# Side-chain swaps in a minibinder against a YtkA-like domain-containing protein

The target is a YtkA-like domain-containing protein from Desulfococcus.

Target sequence: MMHHVRIISACLATAGIFVYLATLRPDQAPRTSSGVMQNCDIQRGPCTQPLGSGSATLEILPRPVRAMRDLTFRITLAVDPADGSTLSAPPYIDLDMPDMFMGYNRVHLTPERPGIWSGTGVIVRCPSGIPTWKAVLTVPDTGETVFVFDVRY

Starting binder sequence: GYYFLVFTFDREEVPEDEEIEDSEAFRRVKEENPEAFAGEGELYYYLSPPLNAYYFSYFYYAP

Every structure and binding effect described here is predicted by computation, not measured.

## Aspartate in place of Glu13

The starting design is the first reference, and its loop residue Glu13 has no stable contact with the target. The swap appears to have no effect on predicted binding. Asp13 also finds no partner, which probably explains why a shorter acid matters little despite a shift in pose. The reference stays.

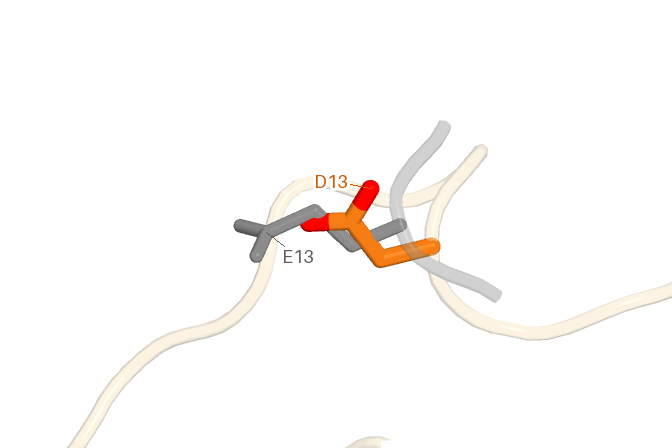
Aspartate (orange) in place of Glu13 (gray), with no target residue (blue in the close-ups) near enough to draw. The close-ups each come from a single predicted structure, whose polar contacts are dashed; a bond that most other predictions lack is treated as absent in the text.

## Glutamate in place of Pro50

Binder Pro50 sits in a loop, resting against target Asp70. The swap is evaluated for its effect on binding, and the computed call is favorable. Glu50 lies against target Thr120 and hydrogen-bonds to it, while its backbone bonds to target Asp70. These bonds may offset the closeness of two negative charges here, but the pose also moves, so the gain may not come from them. This variant becomes the reference.

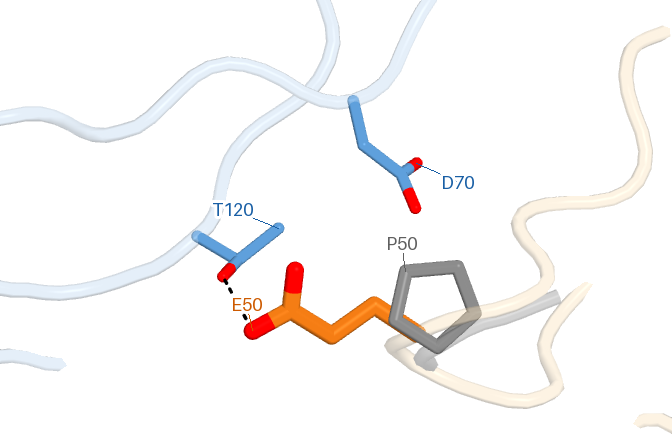
Glutamate in place of Pro50 beside target Asp70 and Thr120, with the old binder overlaid on the new pose.

## Leucine in place of Glu50, glycine in place of Leu51

In the binder loop, Glu50 bonds to target Asp70 and Thr120, and Leu51 leans on the same threonine. On the matter of this pair, predicted binding suffers severely. No reliable pose emerges, so the new contacts are unknown. Leucine has no polar side-chain group, and glycine removes bulk and may loosen the loop, but the effects cannot be separated. Neither swap is kept.

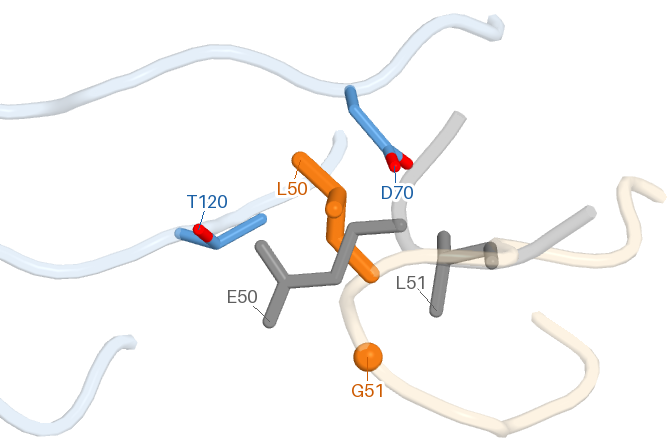
Leucine in place of Glu50 and glycine in place of Leu51, with target Asp70 and Thr120.

## Glutamate in place of Phe59

Phe59, on the binder's third strand, covers target Cys126, Pro127 and Ser128. The swap appears to impair predicted binding. Glu59 still meets Pro127 and hydrogen-bonds to Ser128, but leaves Cys126. As the pose shifts, binder Phe4 loses its backbone bond to target Met100 and binder Val6 leaves target Phe101, although new contacts form with target Met102 and Val124. This target loop probably suits a broad nonpolar ring better than a charge that is costly to shield from water. Phe59 stays.

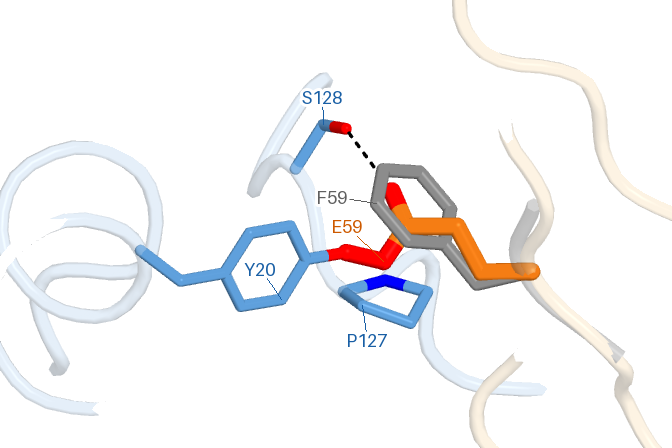
Glutamate in place of Phe59 near target Tyr20, Pro127 and Ser128, with the old binder overlaid on the new pose.

## Phenylalanine in place of Tyr3

Tyr3, on the binder's first strand, lies against target Met102. The swap is evaluated, and the call on predicted binding is neutral. Phe3 keeps that contact in a shifted pose, suggesting that the methionine needs the ring's surface more than its hydroxyl. The reference keeps Tyr3.

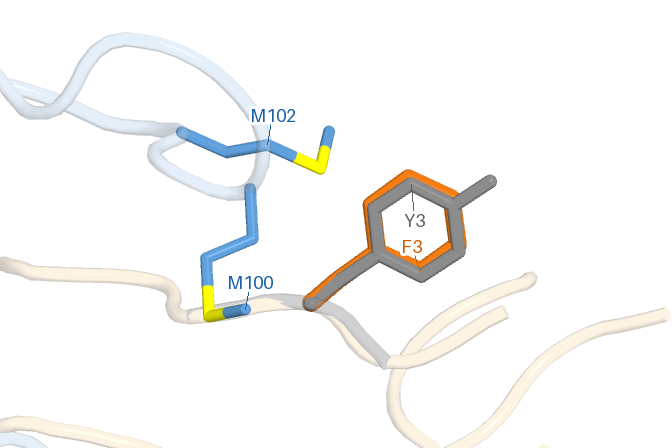
Phenylalanine in place of Tyr3 beside target Met100 and Met102, with the old binder overlaid on the new pose.

## Leucine in place of Phe4, aspartate in place of Glu13

Phe4, on the binder's first strand, contacts target Met97, Met100, Phe101, Val124 through Pro127, and Trp133, and its backbone pairs with those of target Met100 and Met102. Binder Glu13 has no lasting partner. On the matter of these swaps, predicted binding improves.

Leu4 keeps both backbone bonds but nestles against only target Cys126 and Trp133, while Asp13 remains unengaged. The pose shifts, and binder Tyr3, Tyr44 and Tyr55 reach target Met100, Arg125 and Val124, respectively. Asp13 alone is neutral in the starting design, so Leu4 is the likelier cause: a smaller hydrophobic side chain may let its neighbors settle closer. Both swaps enter the reference.

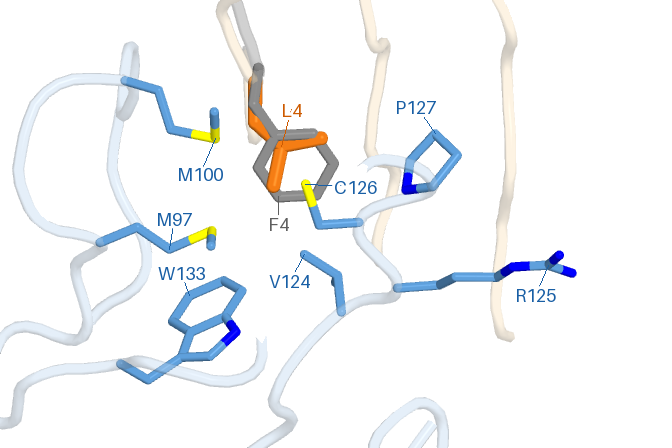
Leucine in place of Phe4 among target Met97, Met100, Val124, Arg125, Cys126, Pro127 and Trp133.

## Leucine in place of Tyr46, histidine in place of Leu51

Tyr46, on the binder's second strand, rests on target Met68, Arg69 and Val122 and hydrogen-bonds to both backbone and side chain of target Asp70. Binder Leu51 touches target Thr120. The pair appears to impair predicted binding greatly, leaving no trustworthy pose. Leucine cannot reproduce the tyrosine's hydroxyl bonds, and histidine makes a hydrophobic contact more polar. Either or both could be responsible, and the reference stays.

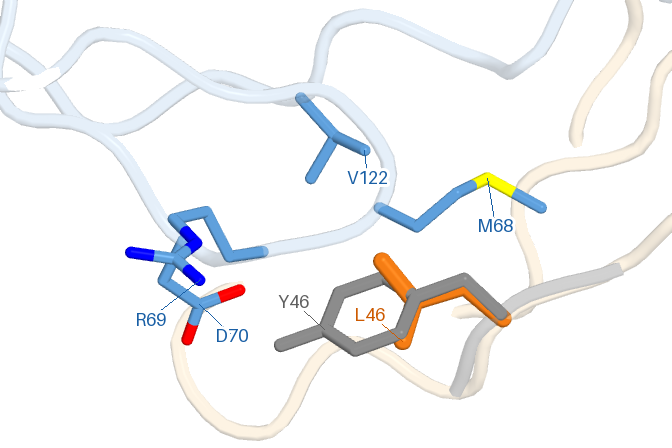
Leucine in place of Tyr46, overlaid on the earlier pose beside target Met68, Arg69, Asp70 and Val122.

## Valine in place of Ala62

Ala62, on the binder's third strand, makes no persistent target contact. The swap is evaluated for its effect on binding, and the predicted call is neutral. The pose moves, but Val62 also stays clear, so its extra bulk presumably has nothing to cover. Ala62 is retained.

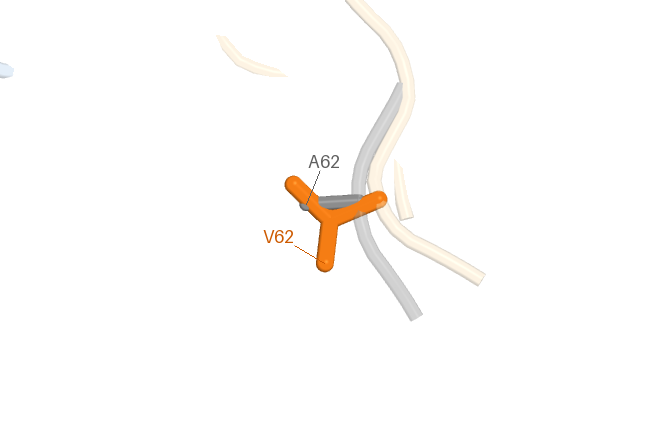
Valine in place of Ala62, with the old binder overlaid on the new pose and no target residue near enough to draw.

## Isoleucine in place of Phe9

Phe9, on the binder's first strand, has no stable target partner. On the matter of this swap, modelled binding improves. Ile9 has no partner either, and binder Tyr55 loses its contact with target Val124, so the contacts do not explain the gain. One possibility is that beta-branched isoleucine, which tends to favor strands, steadies the binder's own sheet. This variant becomes the reference.

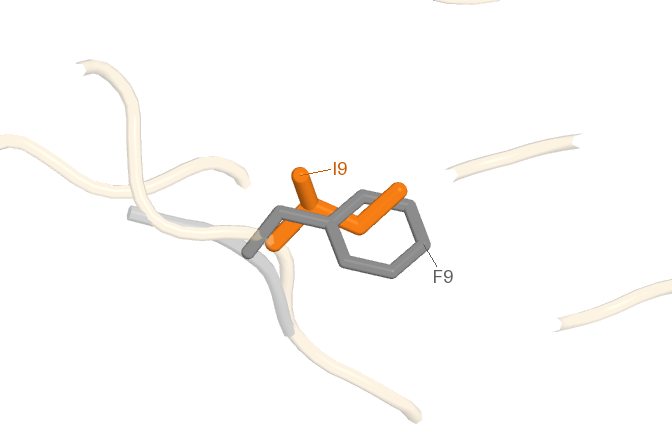
Isoleucine in place of Phe9, with no target residue near enough to draw.

## Valine in place of Phe7

Phe7, on the binder's first strand, only grazes target Tyr104. The swap appears to impair predicted binding. The pose changes, and binder Val7 meets target Ile7, near the target's N-terminus and outside the usual site. The phenyl ring may help shape or seat the binder in a way its slight contact does not reveal. Phe7 stays.

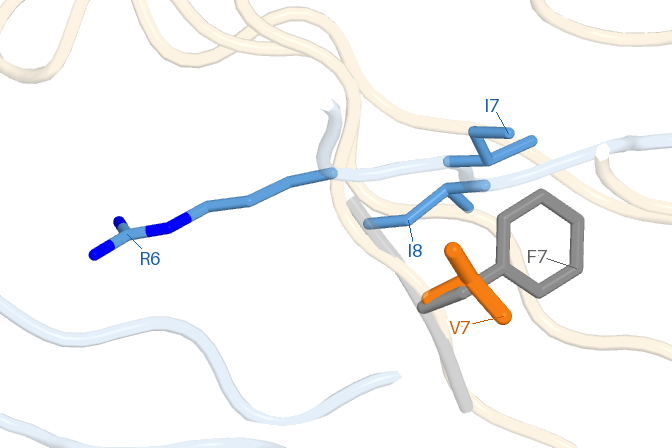
Valine in place of binder Phe7 near target Arg6, Ile7 and Ile8, with the old binder overlaid on the new pose.

## Tyrosine in place of Phe7, serine in place of Pro49

Binder Phe7 brushes target Tyr104, and Pro49, in the binder loop, rests against target Asp70. The pair is evaluated, and the call on computed binding is unfavorable. Tyr7 skims target Gly103 and Tyr104, while Ser49 hardly reaches Asp70. The added hydroxyl may be poorly accommodated, or the loop may miss proline's rigidity, but this variant isolates neither swap. Both are dropped.

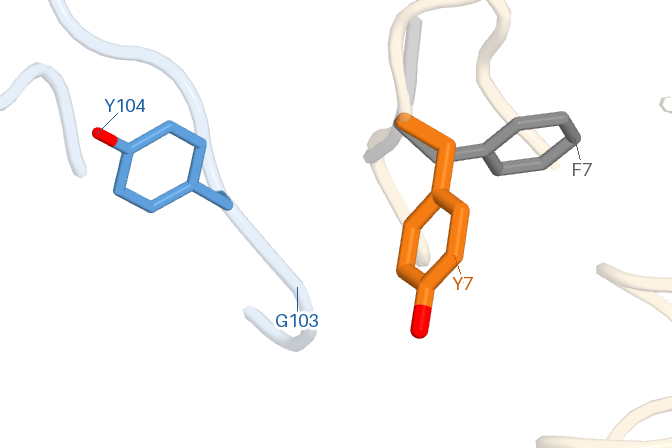
Tyrosine in place of Phe7 beside target Gly103 and Tyr104, with the old binder overlaid on the new pose.

## Alanine in place of Phe56

Phe56, on the binder's third strand, makes only glancing contact with target Val124. On the matter of this swap, predicted binding is essentially unaffected. Ala56 keeps the faint contact, though binder Glu42 parts from target Pro127. The ring apparently contributes little to the interface. The reference is unchanged.

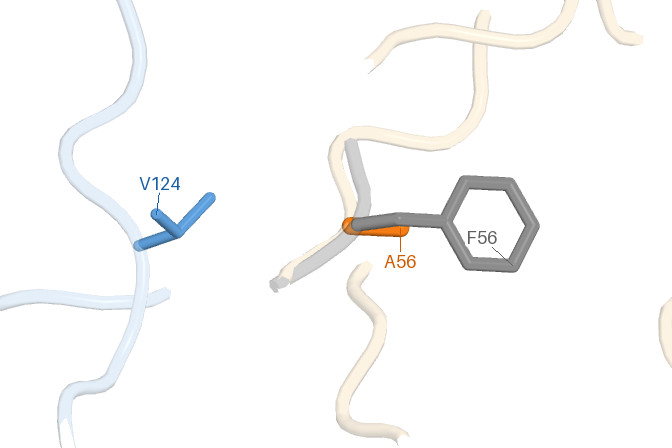
Alanine in place of Phe56 beside target Val124.

## Threonine in place of Ser48, aspartate in place of Glu50

Ser48, on the binder's second strand, hydrogen-bonds to target Asp70, and binder Glu50 bonds to target Asp70 and Thr120. The pair appears to impair predicted binding sharply, and no dependable pose is found. Threonine's extra methyl may crowd the site, or the shorter aspartate may hold its charge too near Asp70. The two causes cannot be told apart, and the reference stays.

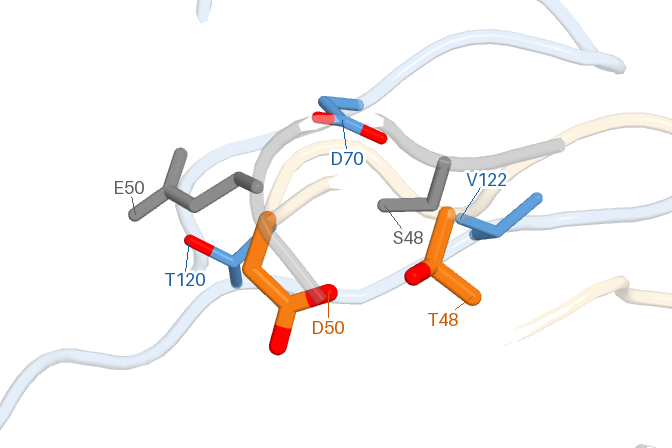
Threonine in place of Ser48 and aspartate in place of Glu50, overlaid on the earlier pose with target Asp70, Thr120 and Val122.

## Serine in place of Glu50

Binder Glu50 bonds to target Thr120 and, through its backbone, to the like-charged target Asp70. The swap is evaluated for its effect on binding, and the computed call is neutral. Ser50 keeps the backbone bond and adds another bond to Asp70, but gives up Thr120. The new bond and relief from repulsion plausibly balance that loss. Glu50 remains in the reference.

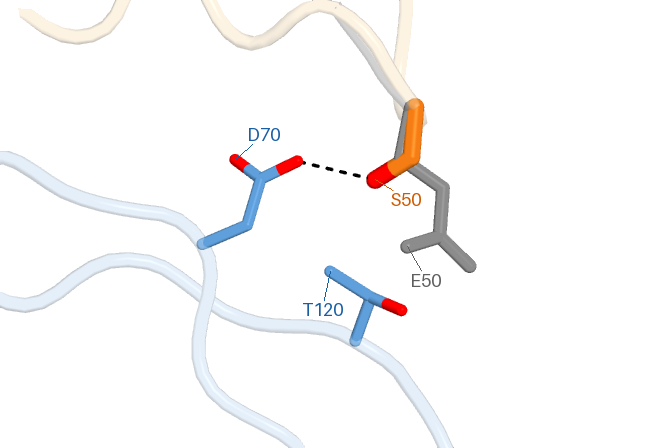
Serine in place of Glu50 with target Asp70 and Thr120.

## Proline in place of Glu50

This swap restores the starting residue where binder Glu50 meets target Asp70 and Thr120. On the matter of this reversal, predicted binding is about the same. Pro50 rests on Asp70 without glutamate's hydrogen bonds, and binder Tyr46 loses its bond to the Asp70 backbone. Glutamate's earlier advantage therefore seems to depend on context, perhaps fading once the other retained swaps are present. The reference stays.

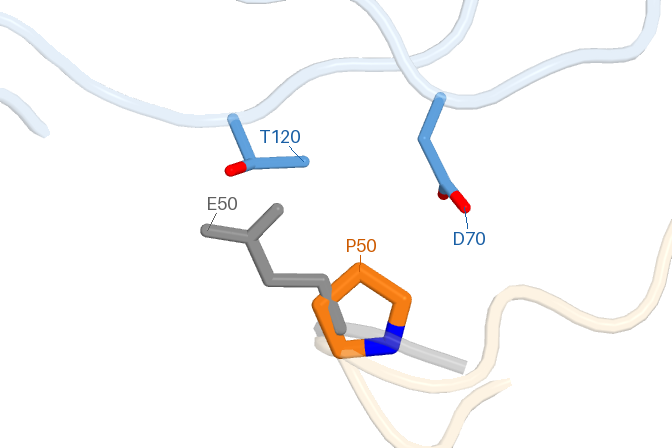
Proline in place of Glu50 with target Asp70 and Thr120.

## Lysine in place of Pro49

Pro49, in the binder loop, sits against target Asp70. The swap appears to have no effect on predicted binding. Lys49 only brushes Asp70, with no salt bridge evident, and binder Glu50 loses its backbone bond to that residue. Loose attraction between the opposite charges might compensate for the lost contacts. Pro49 is kept.

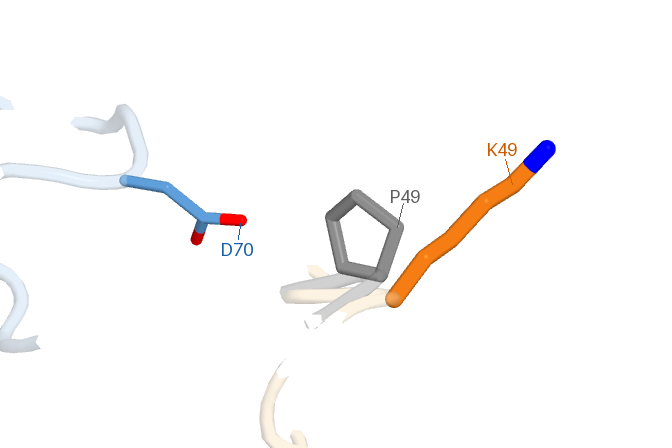
Lysine in place of Pro49 beside target Asp70.

## The resulting design and what the target wants

The best design overall is the reference established by isoleucine in place of Phe9. It also carries leucine in place of Phe4, aspartate in place of Glu13 and glutamate in place of Pro50. It is predicted to bind far better than the start, with a confidently modelled interface.

Final binder sequence: GYYLLVFTIDREDVPEDEEIEDSEAFRRVKEENPEAFAGEGELYYYLSPELNAYYFSYFYYAP

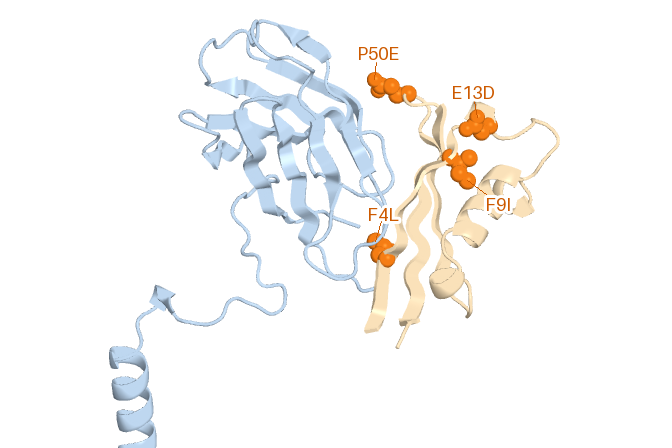
The whole final complex, with the target pale blue, the binder pale orange and side chains that differ from the start as orange spheres.

The predictions favor a binder whose first strand pairs backbone to backbone with the target, through Leu4 to target Met100 and Met102 and through Val6 to target Met102 and Tyr104. Hydrophobic side chains line this pairing. Either tyrosine or phenylalanine serves at binder position 3, and leucine seems preferable to phenylalanine at position 4, facing target Cys126 and Trp133. Phenylalanine at binder position 7 and isoleucine at 9 are favored despite little or no direct contact.

The target's Val124 to Ser128 loop is covered by binder Glu42, Tyr44, Ser57 and Phe59, and position 59 favors an aromatic ring over an acid. Target Asp70 takes hydrogen bonds from the hydroxyl-bearing binder residues Tyr46 and Ser48, while binder Leu51 and Tyr55 cover target Thr120 and Val122. Binder position 50 accepts glutamate, serine or proline in the final background, and positions 13, 49, 56 and 62 tolerate the single swaps tried.

The predictions argue against glutamate at binder position 59, valine at 7, and tyrosine at 7 combined with serine at 49. They argue most strongly for caution around target Asp70 and Thr120: each double swap that alters binder Tyr46, Ser48 or Leu51 leaves no reliable pose, although none of those three residues is tested alone.